# Mutating a minibinder against a Cro/CI family transcriptional regulator

The target, a Cro/CI family regulator from Bacillota, or possibly one domain of it: MKFYSRLKYLRLEARLSQADVAKVLSCSQVGYSMYELGKRKISVEKLILLSKMYHTSMDYMVGLTDEREPRSGRYRRA

The starting minibinder, 75 residues long: MLSEFEKGARAYLLYSLDIDLPEYDRKKVEKKVKRIVKKYFGKLGKKKKSKFTVSEVKKYADKIKKAKEEVLKEL

Co-folded model of the target and the binder:
């Protein structure tokens, strides 16, 4: 699964608008939409914010694994 | 001094480690991550002028995996 498809999947699962996520990233809604379309490269710093918000691993978000980190059986970063 | 490329690699390594930071010395972990970033990405950072983005994470996934394993060794 490509990264930008996974971004959209996580946002819709969390029932968030693009504007909601843009606020978290301190960017415009249009800017965020470009991340989801794969037309803009996302910085690691913004990726970290998304990882914290969605409670998922960095590796899952970037598509290095298809398995989500266990929510109860693993360390979580604060 | 880290390049912008190396700073991004450091941030990814630090925040992708699966450890409970309250149980580890943060300064020791951060120092080791910085050293290992220079080892694995120092030469690449001098060649590449681009930022370390999701594209680089995917391209250098094997290198990142090895770097993480080395960080976790002897923590």
């Amino acid at each position: 699964m490509k990264f930008y498809s996974r971004l959209k999947y996580l946002r819709l699962e969390a029932r968030l608008s693009q504007a909601d996520v843009a606020k978290v990233l301190s960017c415009s809604q249009v800017g965020y939409s470009m991340y989801e379309l794969g037309k803009r490269k996302i910085s690691v710093e913004k990726l970290i914010l998304l990882s914290k918000m969605y409670h998922t691993s960095m590796d899952y978000m970037v598509g290095l694994t298809d398995e989500r980190e266990p929510r109860s059986g693993r360390y979580r970063r604060a | 001094m880290l390049s912008e490329f190396e700073k991004g690699a450091r941030a990814y390594l630090l925040y992708s480690l699966d450890i409970d930071l309250p149980e580890y010395d943060r300064k020791k972990v951060e120092k080791k991550v910085k050293r290992i970033v220079k080892k694995y990405f120092g030469k690449l950072g001098k060649k590449k002028k681009s930022k370390f983005t999701v594209s680089e994470v995917k391209k250098y996934a094997d290198k990142i995996k090895k770097a993480k394993e080395e960080v976790l060794k002897e923590l």

The site was a largely helical, hydrophobic surface that included target F3, I42, V44, I48, M58, V62 and L64, with charged residues such as K41 and D59 alongside. The starting binder met it with Y12, Y15 and S16 from helix 1, F52 and T53 from a loop, and V54, V57, A61 and K68 from helix 3.

All structures here were predicted, and the binding outcomes were computed from them rather than measured. Each variant was made from the current lead, the best design up to that point.

## Variant 1: S55E

The predicted effect of S55E, in helix 3, was neutral. Serine had only grazed target K41, whereas the longer glutamate lay against it and hydrogen-bonded to target Y4. The pose shifted, and binder T53 reached target I42. These added contacts brought no clear advantage, so the starting design remained the current lead.

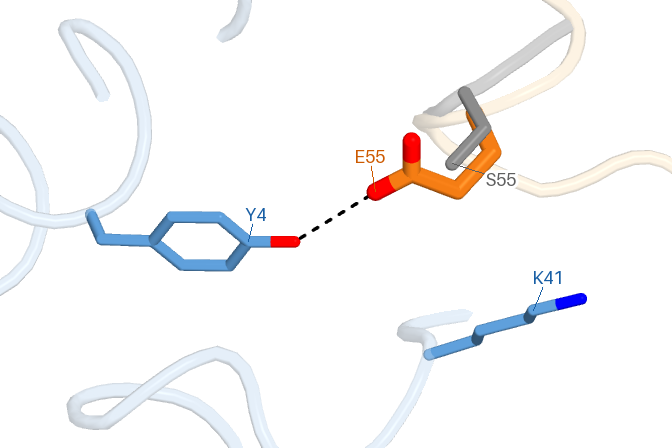
S55E beside target Y4 and K41, with the old side chain in gray, the new one in orange and target residues in blue. In every panel, a dashed line is a polar contact in that particular model; the text follows the consensus of the predictions, so the two can differ.

## Variant 2: L21F

With L21F in a loop, the design was predicted to bind about as well as before. Neither leucine nor phenylalanine held a steady contact with the target, so the aromatic ring apparently had little to contribute.

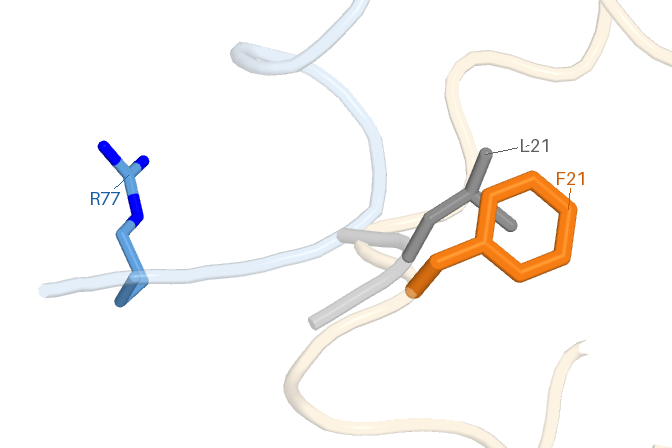
L21F shown with target R77.

## Variant 3: Y15T/S16V/D20E

Y15T/S16V/D20E changed two helix 1 residues and a loop residue, and was predicted to bind far worse. In the current lead, binder Y15 rested on target I48 and K52, binder S16 met target M58, and binder D20 brushed target Y75. The variant could not be placed reliably on the target. Two adjacent β-branched residues may have strained the helix or its fit, but no single mutation could be blamed.

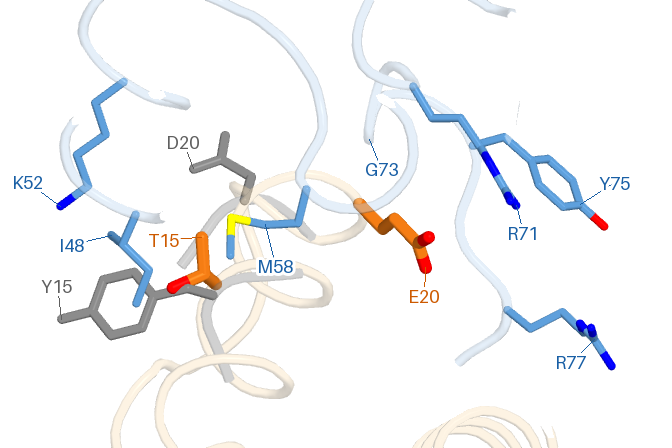
Y15T and D20E with target I48, K52, M58, R71, G73, Y75 and R77.

## Variant 4: V54L

Lengthening a helix 3 side chain with V54L had a negative predicted effect. Leucine kept valine's contacts with target F3, I42 and V62, and its backbone formed a hydrogen bond with that of I42. Binder Y15 also gained target S51, and binder T53 gained target I42. The contacts did not explain the decline, although this hydrophobic patch may suit the more compact valine.

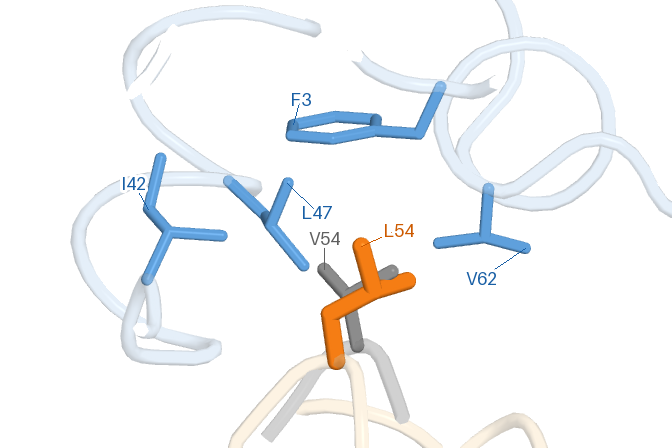
V54L among target F3, I42, L47 and V62.

## Variant 5: F52M

The loop mutation F52M had a positive predicted effect, and this variant became the current lead. Methionine leaned on target V44 as phenylalanine had, and added a backbone-to-backbone hydrogen bond with it. The binder shifted, bringing its K51 onto target S43 and its K58 onto target V62. Trading a rigid ring for a flexible hydrophobic chain plausibly let the loop settle closer.

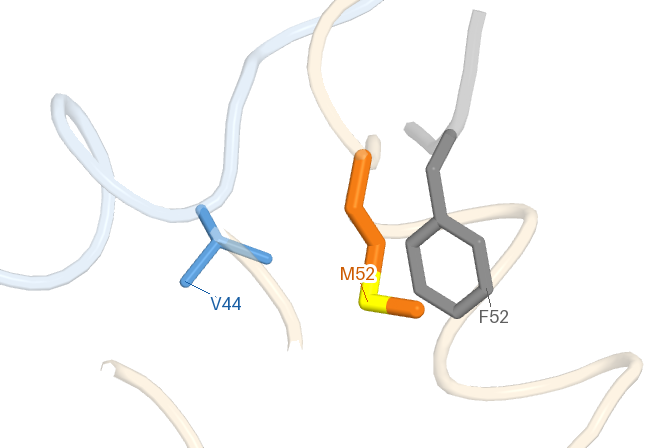
F52M next to target V44.

## Variant 6: D18E

The variant carrying D18E, in the loop after helix 1, was predicted to bind worse. Aspartate had skimmed target R71, S72, G73 and R74, while glutamate found no lasting partner. As the pose moved, binder I19 met target S57 and binder P22 left target R77. Since the charge was unchanged, the extra length was the likelier cause.

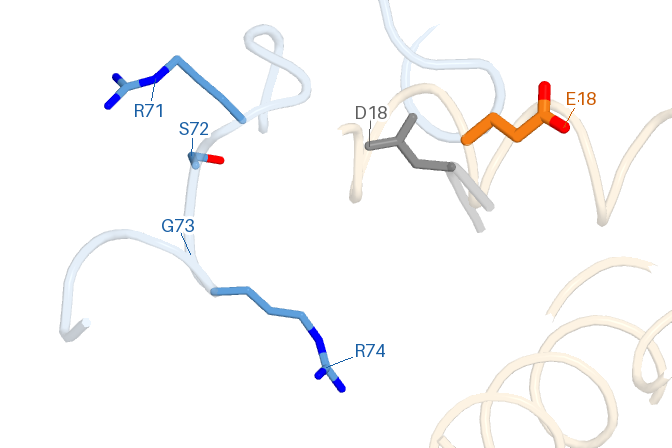
D18E with target R71, S72, G73 and R74.

## Variant 7: L14Y

L14Y, in helix 1, left predicted binding essentially unchanged. Neither side chain engaged the target consistently. Elsewhere, binder D18 picked up target P70 and binder P22 lost target R77, an exchange with no evident net consequence.

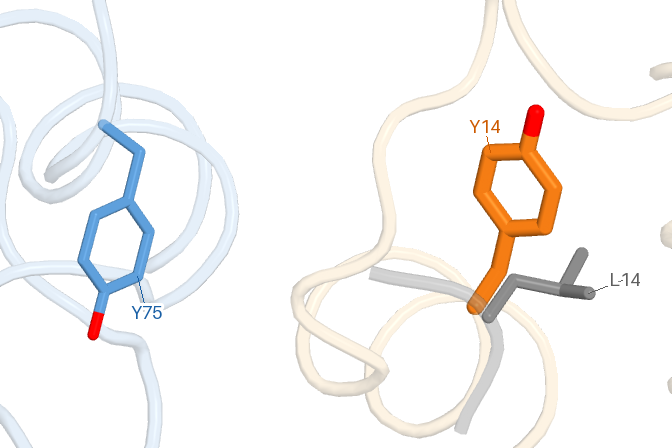
L14Y shown with target Y75.

## Variant 8: Y15L

For Y15L, in helix 1, the predicted effect was negative. Tyrosine had spanned target I48, K52 and M58, and leucine kept only the two hydrophobic partners. The salt bridge from binder K68 to target D59 also disappeared, as did the contact between binder P22 and target R77. The cost may therefore have involved more than leucine's shorter reach.

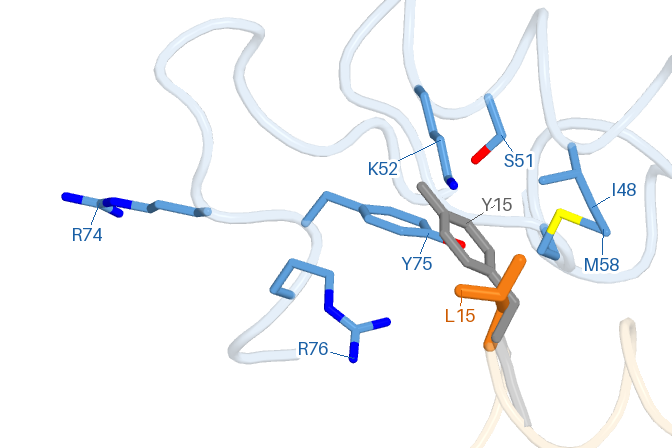
Y15L with target residues including I48, S51, K52 and M58.

## Variant 9: L14I

The helix 1 variant L14I was predicted to bind no better or worse than the current lead. Isoleucine, like leucine, made no persistent target contact. Binder P22 again parted from target R77 without a penalty, suggesting that this contact mattered little.

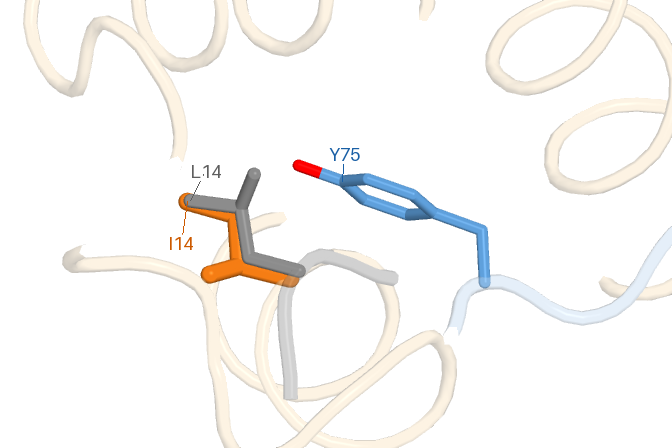
L14I shown with target Y75.

## Variant 10: S16H

S16H, in helix 1, had a strongly negative predicted effect. The small serine had sat directly against target M58, and with histidine the model gave no dependable binding pose. There was probably too little room for an imidazole ring, though no new contacts were available to confirm that.

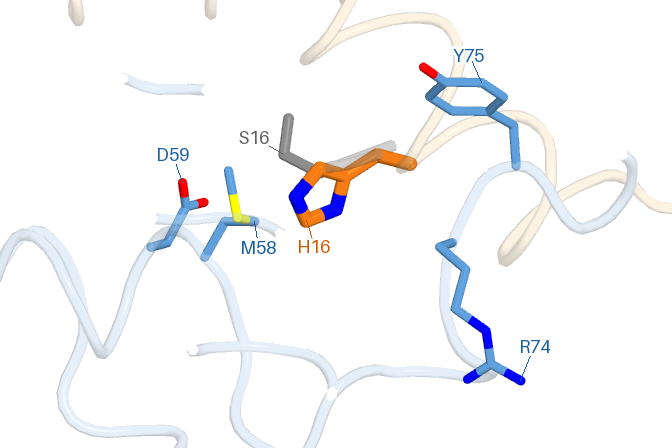
S16H laid onto the earlier design's pose, with target M58, D59, R74 and Y75.

## Variant 11: Y15V/D18G/S55E

Y15V/D18G/S55E, spread over helix 1, the following loop and helix 3, was predicted to bind better and became the current lead. Binder V15 kept target I48 and M58 but gave up K52. Binder G18 retained just a glancing contact with target R71, where aspartate had skimmed R71 through R74. Binder E55 lay against target K41 and hydrogen-bonded to target Y4, while binder P22 lost target R77.

The gain could not be assigned to one mutation. S55E alone had been neutral in the starting design, and the other two were not tried separately. The result did suggest that binder position 15 could do without a ring in this combination.

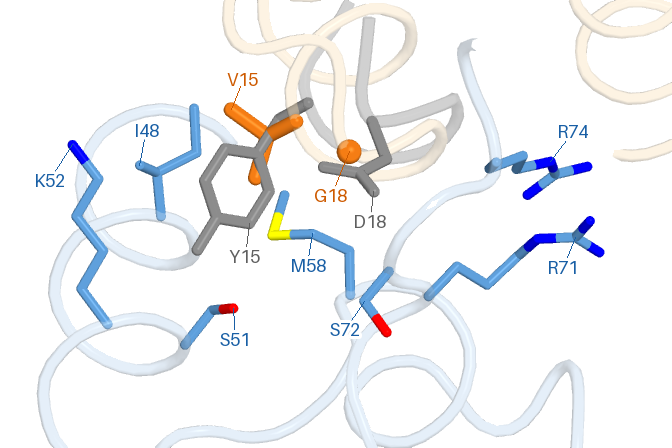
Y15V and D18G with target I48, S51, K52, M58, R71, S72 and R74.

## Variant 12: D25Q

With the loop mutation D25Q, the design was predicted to bind far worse. Aspartate had no regular partner on the target, yet the glutamine variant yielded no trustworthy pose. The contacts offered no explanation; one possibility was that aspartate helped maintain the binder's own loop conformation.

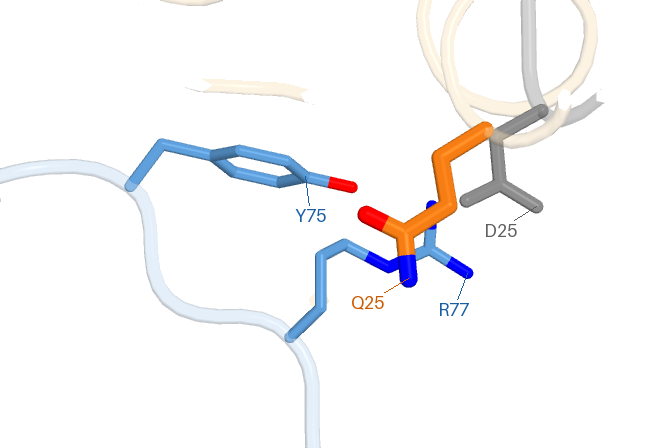
D25Q laid onto the earlier design's pose, with target Y75 and R77.

## Variant 13: T53G

Removing a loop side chain with T53G produced a large negative predicted effect. Threonine had rested against target K41, whereas glycine made only faint contact with target I42, S43 and V44. Binder Y12 also lost target L47, and binder K58 lost target V62. Glycine's extra backbone freedom may have loosened a loop that helped seat both helices.

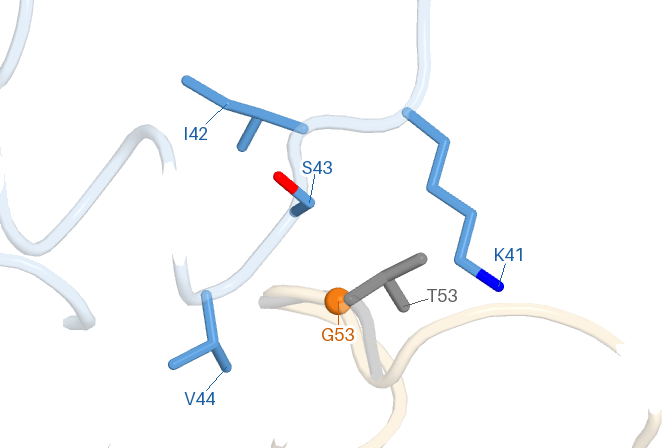
T53G beside target K41, I42, S43 and V44.

## Variant 14: L75K

At the binder's C terminus, L75K had a negative predicted effect. Leucine had nestled against target Y75, and lysine established no stable contact in its place. A charged side chain that favors water was presumably a poorer partner for that aromatic ring.

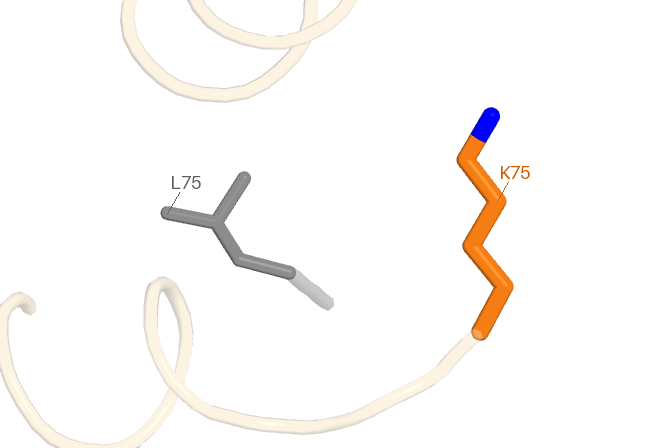
L75K, with the old binder laid onto the new pose and no target residue near enough to draw.

## Variant 15: K58V

The helix 3 variant K58V was predicted to bind better and took over as the current lead. Lysine had lain against target V62, while valine met target M1 instead. Binder E55 also reached target M1, although binder V57 lost target V62. A compact hydrophobic residue plausibly suited the methionine and avoided holding a charge beside a nonpolar surface.

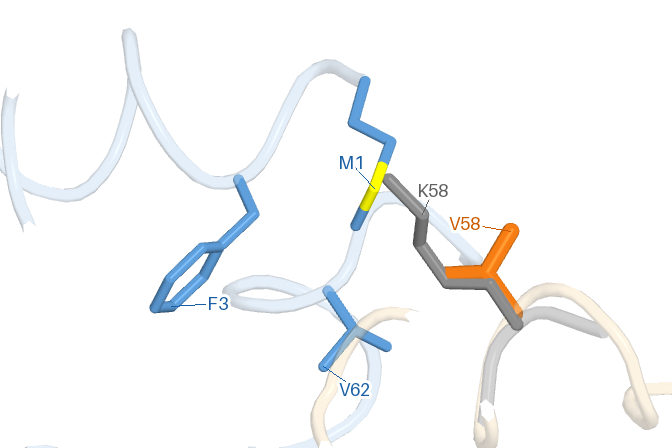
K58V with target M1, F3 and V62.

## Variant 16: Y12T/S16M/K68R

The predicted effect of Y12T/S16M/K68R, across helices 1 and 3, was strongly negative. Binder Y12 had contacted target V44, L47, M58 and V62 and hydrogen-bonded to target D59; in the shifted pose, threonine kept only M58. Binder M16 merely brushed target D59, where serine had sat on target M58. Binder R68 did not preserve lysine's salt bridge to target D59. Losing the tyrosine looked costly, but the three contributions could not be separated.

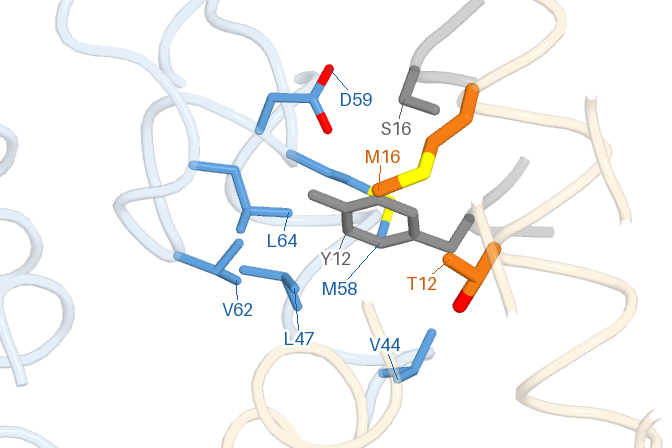
Y12T and S16M with target V44, L47, M58, D59, V62 and L64.

## Variant 17: K65R

K65R, in helix 3, made no appreciable difference to predicted binding. It preserved the positive charge at a position where neither residue was steadily in touch with the target.

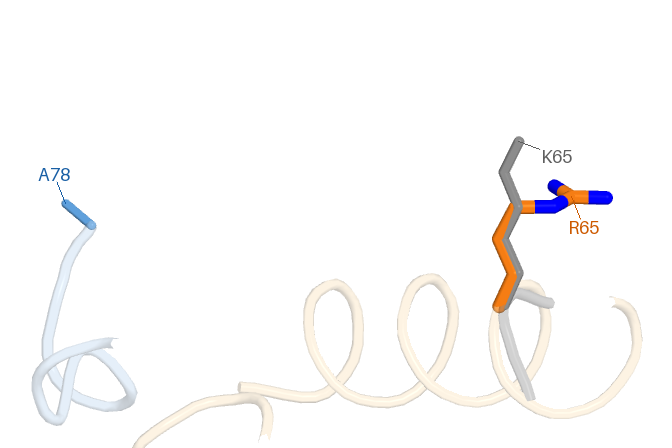
K65R shown with target A78.

## Variant 18: G8W

The predicted effect of G8W, in helix 1, was neutral. Glycine had scarcely reached target V44 and E45, while tryptophan covered both and target I48 too. Binder K51 also formed a salt bridge with target E45. The cost of accommodating the large ring may have offset these gains, and the mutation was not kept.

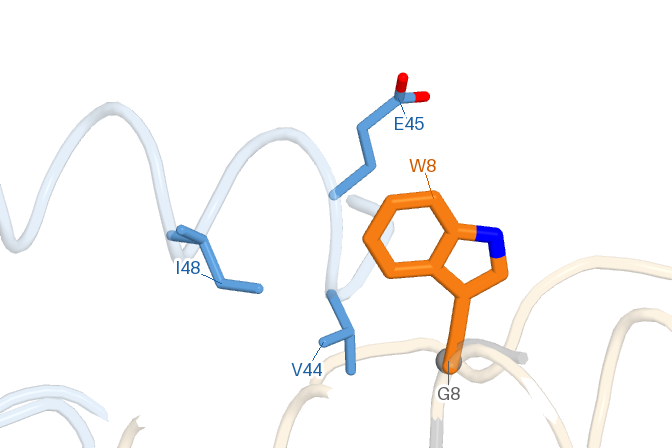
G8W beside target V44, E45 and I48.

## Variant 19: A11T

With A11T in helix 1, the design was predicted to bind worse. Alanine's light touch on target I48 became a fuller contact with threonine, which did not itself explain the decline. A hydroxyl beside a hydrophobic surface, or threonine's lower helix propensity, could have been responsible.

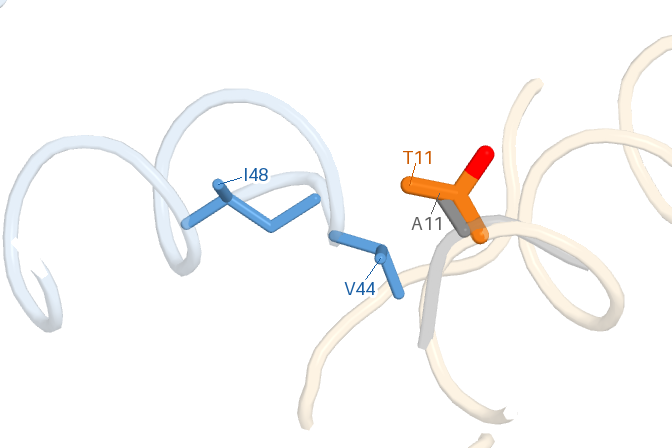
A11T beside target V44 and I48.

## The final design and what the target wants

The best design was variant 15, which carried Y15V/D18G/F52M/S55E/K58V. It had a confidently modelled interface and was predicted to bind far better than the starting design.

Its sequence: MLSEFEKGARAYLLVSLGIDLPEYDRKKVEKKVKRIVKKYFGKLGKKKKSKMTVEEVVKYADKIKKAKEEVLKEL

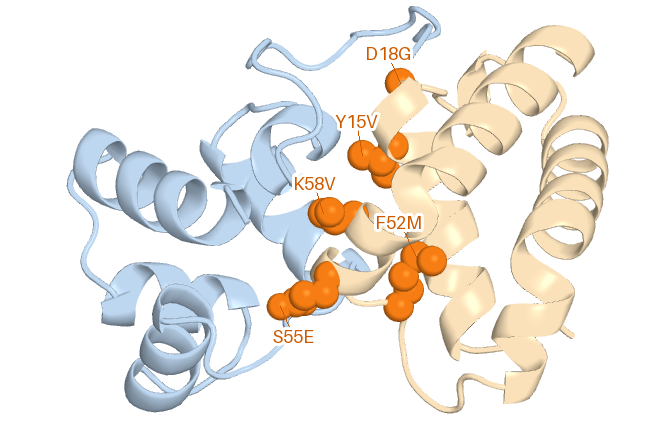
The whole final complex, with the target in pale blue, the binder in pale orange and side chains that differ from the start as orange spheres.

On binder helix 1, the predictions favored keeping Y12, whose ring met target V44, L47, M58 and V62 while it hydrogen-bonded to target D59. Binder position 15 covered target I48 and M58, with tyrosine or, alongside D18G/S55E, with valine; leucine alone fared worse. Small residues were preferred nearby, namely alanine at binder position 11 and serine at 16.

In the loop before helix 3, the predictions favored methionine at binder position 52 and threonine at 53, followed by valine rather than leucine at 54. This stretch made backbone hydrogen bonds to target V44 and I42 and set the valine against target F3, I42, L47 and V62. Further along, a compact hydrophobic residue at binder position 58 suited target M1. Binder E55 bonded to target Y4, binder A61 met target L64, and binder K68 paired with target D59, though no individual benefit was established for these three.

The predictions argued against bulk at binder position 16, glycine at 53 and lysine in place of the terminal leucine. They also called for care at binder positions 18 and 25, where D18E and D25Q were costly despite little or no direct contact. The substitutions tried at binder positions 14, 21 and 65 changed little. Overall, the predictions favored closely fitted hydrophobic side chains and a well-seated loop backbone, and extra contacts alone were no guarantee of a better design.